Target, a probable glutathione S-transferase from Pentapetalae: MAEVKLLGFWYSPFSHRVEWALKLKGVKYEYREEDRDNKSSLLLQSNPVYKKVPVLIHNGKPIVESIVILEYIDETFEGPSILSKDPYDRALARFWAKFLDDKVTAIVNTFLRQGEEQEKGKNEVCEMLKVLDNELKDKKFFVGDKFGFADIAANLVAFWLGVFEEASGVVLVTSENFPNFCKWRHEYINCSQVKESLPPRDELLAFYRARARAPK

Starting binder, a 92-residue minibinder: GMEEIEEILKEILEFLKKKLKILIKLFNDASYYLSKLREIMEEKGKPDEIMKEIEKILEAIIEFLKDEMRKFRYYYYDSKYALNELQKKAKR

Backbone model:
């Protein structure tokens, strides 16, 4: 039987994407909780370039970067497809996942930094939200009519972004400014398939509030 | 005074941090050995009744450890936030 291990952080949206995909595929795996302050030798050996989670280890071979890992899981394991077979729909899903990941620095700067980095981050996050608001008008999913690859990647903006706002006190998302995004997010969070996979919000909030308000 | 409150918070944080590290280690170990048990059961093709019972016990232990980790994480980070805010006031 093939061995599957996931190295992760409980608070990370990127680790959550991988665990979610494994569960959707019905893949049995060993989950290892890493310690941010004392990274294991296994983590450092498996991802020497970035020294970050998530890391998927399949039969001793490490795969890194959450979006790359999602594609690997979809190609490697039997079960419900995460990416469409249609080349155009695959390209769209990959585009939206890339778009979302390209905004991570702006999101971090907005909610976990201060000063000019924070103000620049706010502008970039608002531009991201304008794009998403326009794209998600009258949509349940990023691509097509069912939950897929881009929707897994969207956990960052659908769930974590609200936690970051509450933790930091910086609020950018309102129904007045981004009505389509807010409607889409509400349906996303309340969908039974999604709701069952999301981590407890209060625990996540405690973590990010302590991080956002730490003495500098 | 506020110095004593700060000191107690620091002691509480150290206690929670130590307990959390133990819980994480136990969770990771239990998860590792459950994975190994399942490999053995797959190799045999038809696991015996004792192996099935051990699997159920490990699954229950893992769920218990997850719940304990969640509780300790909540209190640890909530207390850390409180200490951060107290230290900011002390500097004014």
């Amino acid at each position: 039987m093939a061995e599957v291990k996931l190295l992760g952080f409980w608070y990370s949206p990127f680790s959550h994407r991988v665990e979610w995909a494994l569960k959707l595929k019905g893949v049995k795996y060993e989950y290892r909780e890493e310690d941010r302050d004392n990274k294991s030798s296994l983590l450092l050996q498996s991802n020497p370039v970035y020294k970050k989670v998530p890391v998927l280890i399949h039969n001793g071979k490490p795969i890194v970067e959450s979006i790359v890992i999602l594609e690997y899981i979809d190609e490697t394991f039997e079960g419900p497809s995460i990416l469409s077979k249609d080349p155009y729909d695959r390209a769209l899903a990959r585009f939206w996942a890339k778009f979302l990941d390209d905004k991570v620095t702006a999101i971090v700067n907005t909610f976990l930094r201060q000063g000019e980095e924070q103000e620049k981050g706010k502008n970039e996050v608002c531009e991201m939200l304008k794009v998403l608001d326009n794209e998600l008008k009258d949509k349940k999913f990023f691509v097509g009519d069912k939950f897929g690859f881009a929707d897994i990647a969207a956990n960052l903006v659908a769930f974590w972004l609200g936690v970051f706002e509450e933790a930091s006190g910086v609020v950018l998302v309102t129904s007045e400014n981004f009505p389509n995004f807010c409607k889409w997010r509400h349906e996303y969070i309340n969908c039974s398939q999604v709701k069952e996979s999301l981590p407890p919000r209060d625990e996540l909030l405690a973590f990010y509030r302590a991080r956002a308000r730490a003495p500098k | 005074g506020m110095e004593e409150i700060e000191e107690i918070l620091k002691e509480i944080l150290e206690f929670l941090k130590k307990k959390l590290k133990i819980l994480i280690k136990l969770f990771n170990d239990a998860s590792y050995y459950l994975s190994k048990l399942r490999e053995i059961m797959e190799e045999k093709g038809k696991p015996d009744e004792i192996m099935k019972e051990i699997e159920k016990i490990l699954e229950a232990i893992i769920e218990f450890l997850k719940d304990e980790m969640r509780k300790f994480r909540y209190y640890y980070y909530d207390s850390k936030y409180a200490l951060n805010e107290l230290q900011k006031k002390a500097k004014r």

The site has two parts. Binder helix 1 lies along the target's Glu30–Glu33 strand and reaches its N-terminus. Binder helix 2 covers the target's Trp10 and its C-terminal stretch, Pro200 to Pro215, which is largely helical. All structures are models, and their effects on binding are estimates that no experiment has tested. Each variant is built on the running best, initially the starting binder, and compared with it.

N28K/N84Y is a much poorer predicted binder. In helix 1, Asn28 sits against the target's Arg32 and Glu33 and hydrogen-bonds to the Glu33 backbone. In helix 2, Asn84 rests on the target's Ala214 and Pro215. Lysine may be too long to preserve that bond, but the variant cannot be placed reliably, so its contacts are unknown.

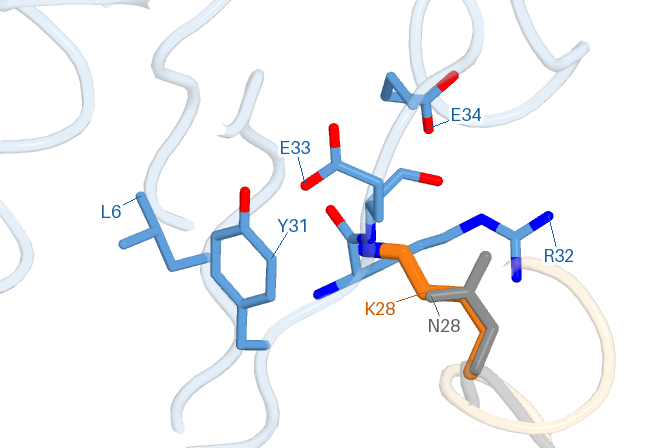
N28K overlaid on the earlier pose near target Arg32 and Glu33, with the old side chain gray, the new one orange and target residues blue. These views use one predicted model apiece and draw its polar contacts as dashes; only those that persist from model to model count as bonds in the text.

N28E/K36F also gives a much poorer predicted binder, again without a dependable pose. Binder Lys36 only grazes the target's Glu3, whereas glutamate at 28 removes a hydrogen-bonding amide and brings negative charge toward the target's Glu33, a plausible liability.

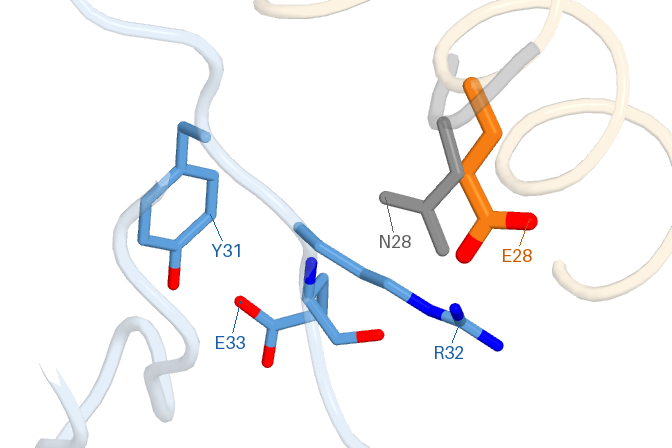
N28E beside target Tyr31, Arg32 and Glu33.

With N28Y/Y32K/R73N, the design is a far poorer predicted binder. It docks differently: Tyr28 leaves the strand for the target's Trp10, and Lys32 loses the tyrosine's contact with target Glu30. Arg73 had touched the target's Trp10 and formed salt bridges with Glu33 and Glu203. The short, neutral Asn73 instead bonds to the backbone of target Leu198 and Pro199.

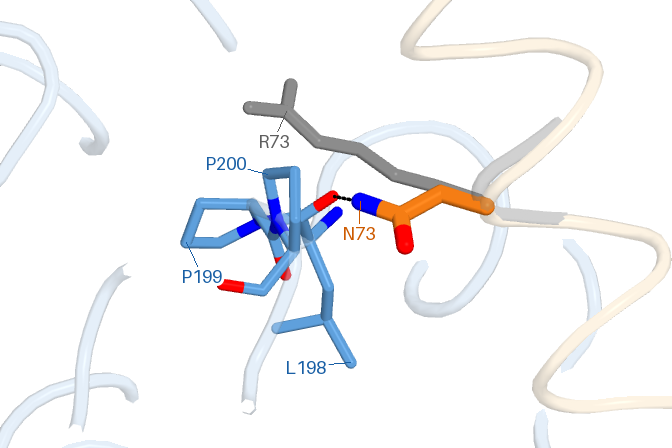
R73N near target Leu198, Pro199 and Pro200, with the old binder overlaid on the new pose.

Y32V/Q87E makes a poorer predicted binder. Valine scarcely reaches the target's Glu30, where the tyrosine ring lay, though Glu87 meets target Pro215 more fully than glutamine did. Binder Arg73 also loses its salt bridge to target Glu203, so the cost may extend beyond the missing ring.

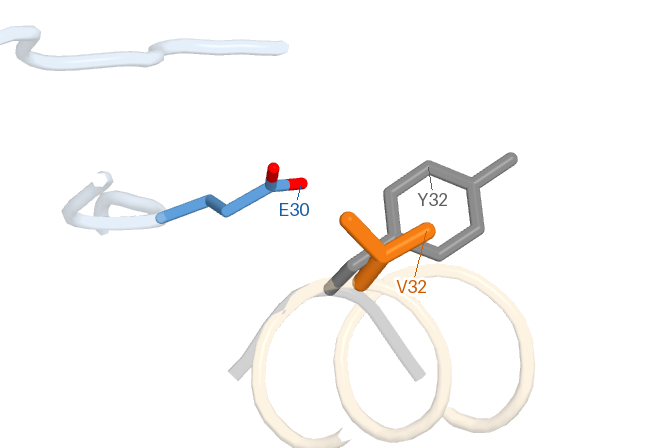
Y32V beside target Glu30.

R70H/Y77E/Q87R is likewise a poorer predicted binder. Binder Tyr77 nestles among the target's Trp10, Ala206, Phe207 and Ala210. Glutamate loses Trp10 and puts a charge on this nonpolar patch, which is probably unfavorable. His70 trades the target's Pro200 for Trp10 while keeping Glu203, and Arg87 finds no lasting partner.

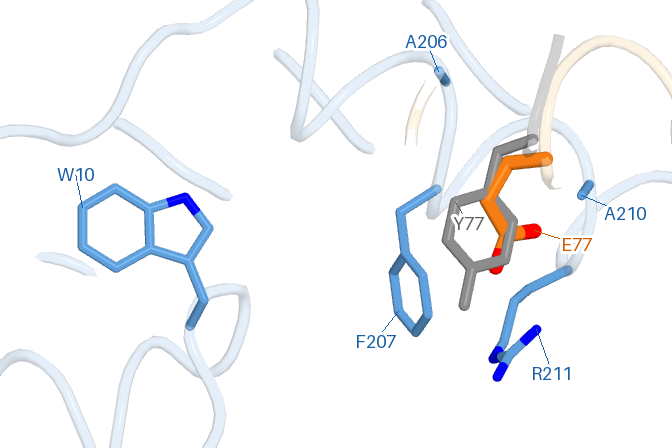
Y77E among target Trp10, Ala206, Phe207 and Ala210.

Y74F/N84Y is a comparable predicted binder and is not carried forward. Phe74 covers the target's Asp202 and Ala206 as tyrosine did, suggesting that the hydroxyl is dispensable. Tyr84 keeps target Ala214 but loses Pro215, and binder Lys88 loses its hydrogen bond to the target's Arg213 backbone.

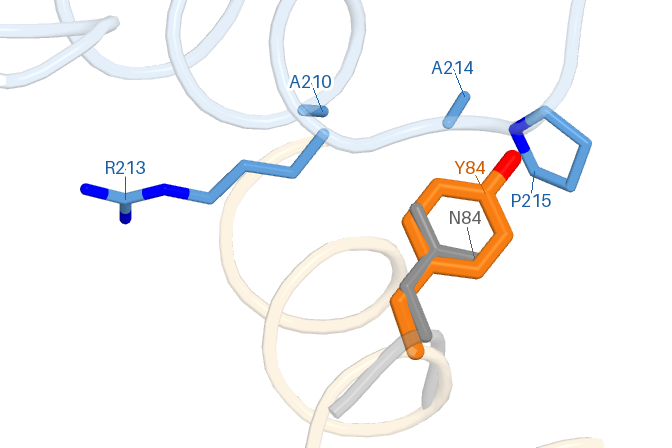
N84Y near target Arg213, Ala214 and Pro215.

F27V/Y77E yields a poorer predicted binder. The smaller Val27 hardly touches the target's Tyr31, which phenylalanine lay against, and Glu77 again misses target Trp10. The binder shifts, gaining a salt bridge from Lys66 to target Glu19 but losing the one from Arg73 to target Glu33. Either lost ring could be responsible.

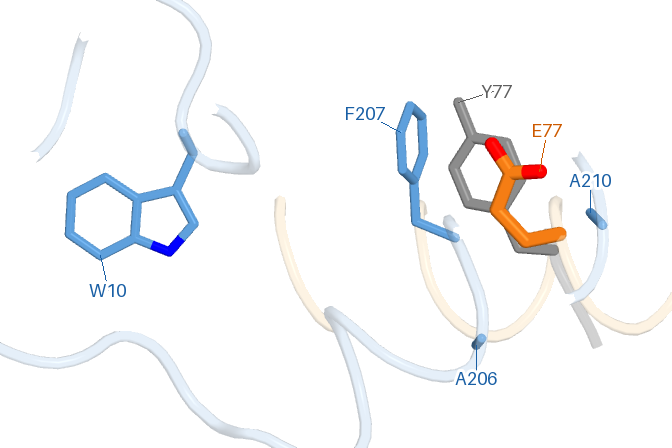
Y77E beside target Trp10, Ala206, Phe207 and Ala210.

R38W/Y74F is a better predicted binder and becomes the running best. Arg38, in helix 1, held a positive charge near the target's Lys28. Tryptophan removes that pairing and spreads over target Met1, Lys28 and Tyr29. Binder Ser31 gains a hydrogen bond to the target's Tyr31 backbone, while Phe74 keeps the tyrosine's contacts. Relieved repulsion and added packing at 38 are a likely explanation, though neither substitution is tested alone.

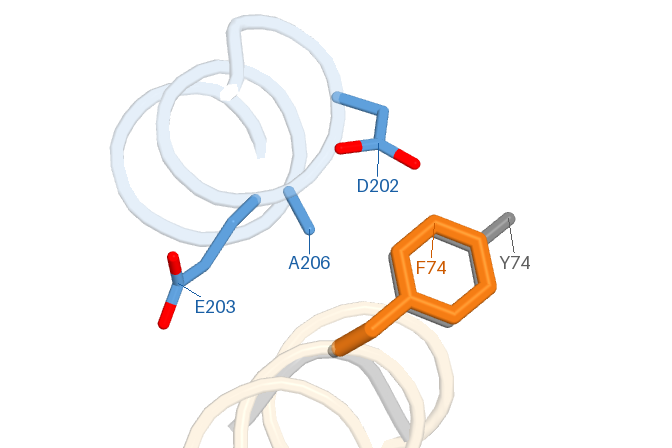
Y74F against target Asp202, Glu203 and Ala206.

N28T/R70V/K88E turns this into a much poorer predicted binder. No trustworthy pose emerges. The substitutions alter both backbone-bonding residues Asn28 and Lys88, and shorten the side chain that reached the target's Pro200 and Glu203, so the loss cannot be assigned to one position.

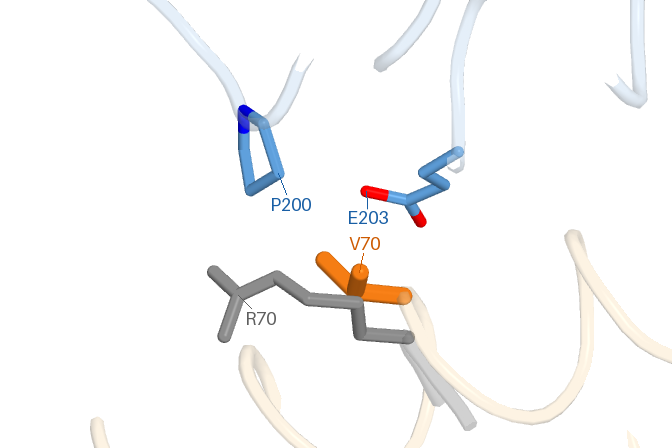
R70V overlaid on the earlier pose near target Pro200 and Glu203.

N28D/F74Y/K80M is a far poorer predicted binder too. The contacts change too little to explain this fully. Asp28 still bonds to the target's Glu33 backbone but no longer lies against that residue, perhaps because their charges repel. Tyr74 loses target Asp202, Met80 touches target Ala210 as lysine did, and binder Lys88 loses its backbone bond.

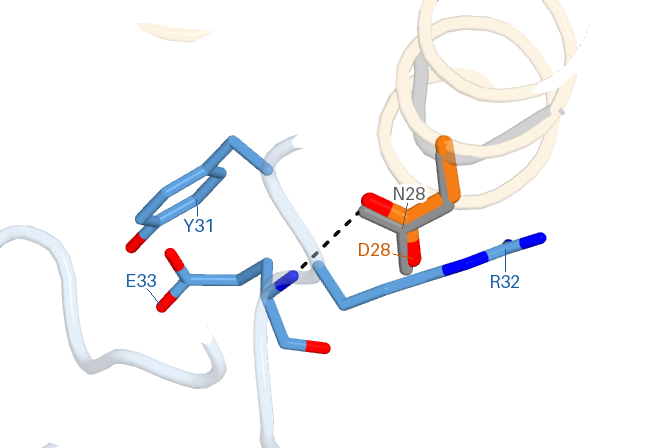
N28D beside target Tyr31, Arg32 and Glu33.

I24V/E39V/N84I produces a much poorer predicted binder whose placement is uncertain. Val24 shortens a side chain resting on the target's Glu33. Ile84 cannot make the side-chain hydrogen bond that Asn84 now offers the target's Ala210 backbone. These changes may outweigh any benefit of removing binder Glu39's charge from beside target Glu3.

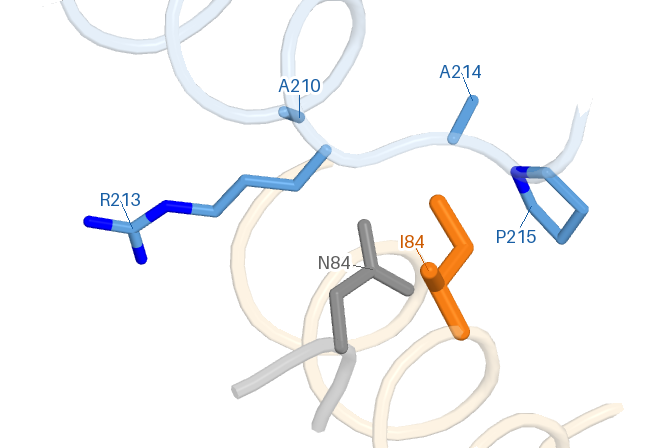
N84I near target Ala210, Arg213, Ala214 and Pro215.

E42M/F74M/N84F is neither a better nor a poorer predicted binder, and is set aside. Met42 touches the target's Met1 without glutamate's backbone bond, and Met74 adds contact with target Glu203. Phe84 exchanges the Ala210 bond for packing on target Arg213, Ala214 and Pro215, while binder Lys88 loses its bond. Extra packing may offset the missing hydrogen bonds.

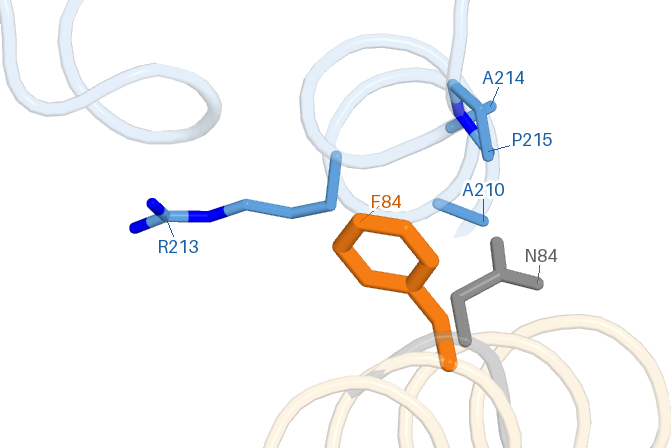
N84F beside target Ala210, Arg213, Ala214 and Pro215.

Y32H/K80L/K88E is an equally good predicted binder, leaving the running best unchanged. His32 keeps a ring against the target's Glu30 and adds a hydrogen bond to it. Leu80 takes over lysine's contact with target Ala210. Glu88 disengages, which suggests that the bond to the target's Arg213 backbone is not essential.

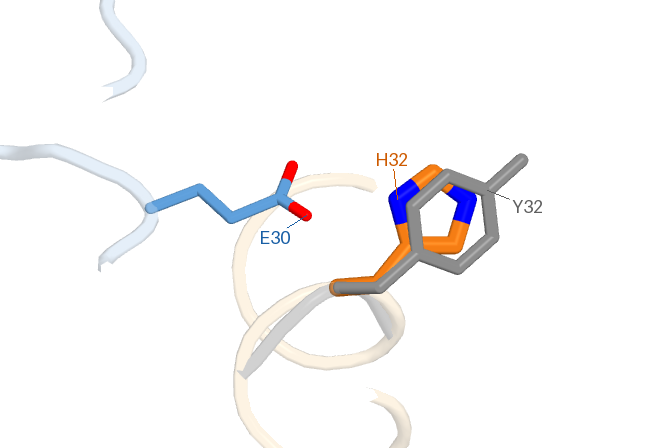
Y32H against target Glu30.

S31R/E39Q/R70H gives a better predicted binder, the new running best. Arg31 replaces serine's bond to the target's Tyr31 backbone with one to the Tyr29 backbone, and lies along Tyr31. Gln39 removes a negative charge near target Glu3. His70 keeps target Pro200 and Glu203 and adds a hydrogen bond to Asp202. The gain comes even though binder Trp38 loses target Met1 and binder Arg73 loses its bridge to target Glu203. R70H also appeared in a poorer variant, so the credit belongs to the combination.

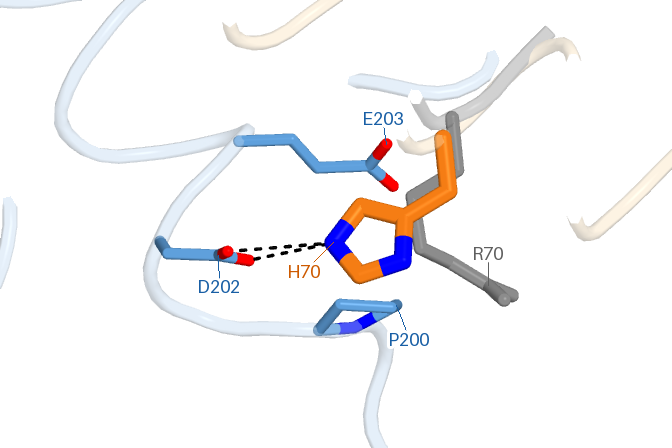
R70H among target Pro200, Asp202 and Glu203.

Y77R/K80V is a much poorer predicted binder. Of the tyrosine's four target partners, Arg77 retains only Ala210, and it approaches the like-charged target Arg36. Val80 no longer holds Ala210. The binder shifts, and His70 loses its bond to target Asp202. As with glutamate, a charge at 77 seems ill suited to the nonpolar patch.

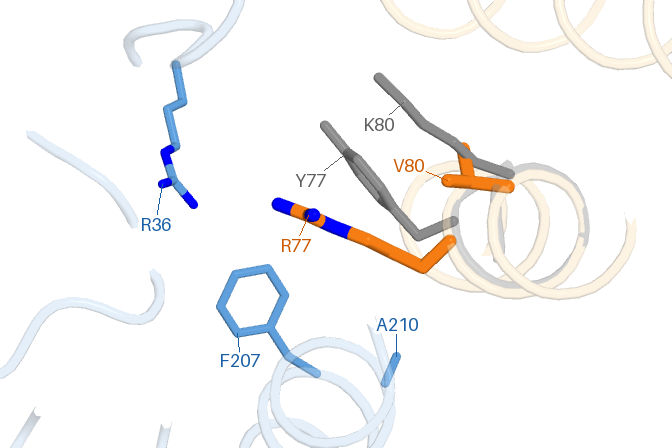
Y77R/K80V near target Arg36, Phe207 and Ala210, with the old binder overlaid on the new pose.

The best design overall carries S31R/R38W/E39Q/R70H/Y74F. It is a far better predicted binder than the start, with a confidently modeled interface.

Final binder: GMEEIEEILKEILEFLKKKLKILIKLFNDARYYLSKLWQIMEEKGKPDEIMKEIEKILEAIIEFLKDEMHKFRFYYYDSKYALNELQKKAKR

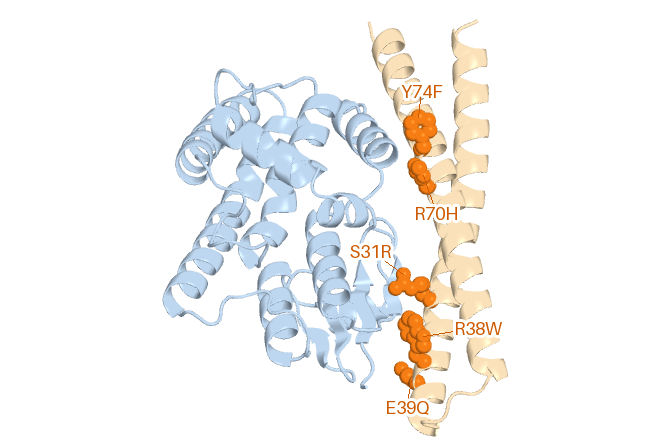
The final complex, with the target pale blue, the binder pale orange and side chains that differ from the start shown as orange spheres.

The predictions favor two anchors, although every variant changes several positions at once. One is a short, neutral amide, binder Asn28, bonded to the target's Glu33 backbone. Every variant replacing it is a much poorer predicted binder. The other is an aromatic ring, binder Tyr77, on the patch formed by target Trp10, Ala206, Phe207 and Ala210, where either charge fares badly.

Along the strand, the models favor binder Ile24, rings at 27 and 32, and a long Arg31 that reaches the target's backbone. They also favor Trp38 and Gln39 over like charges facing target Lys28 and Glu3. On helix 2, they favor keeping Arg73 by target Trp10 and Glu203, with His70 bonded to target Asp202 and a nonpolar residue at 74. Binder positions 80, 84 and 88 appear more tolerant. The changes to avoid are replacing Asn28, charging position 77, and shrinking side chains that must reach the target, as the valines at 24, 27, 32, 70 and 80 all occur in poorer predicted binders.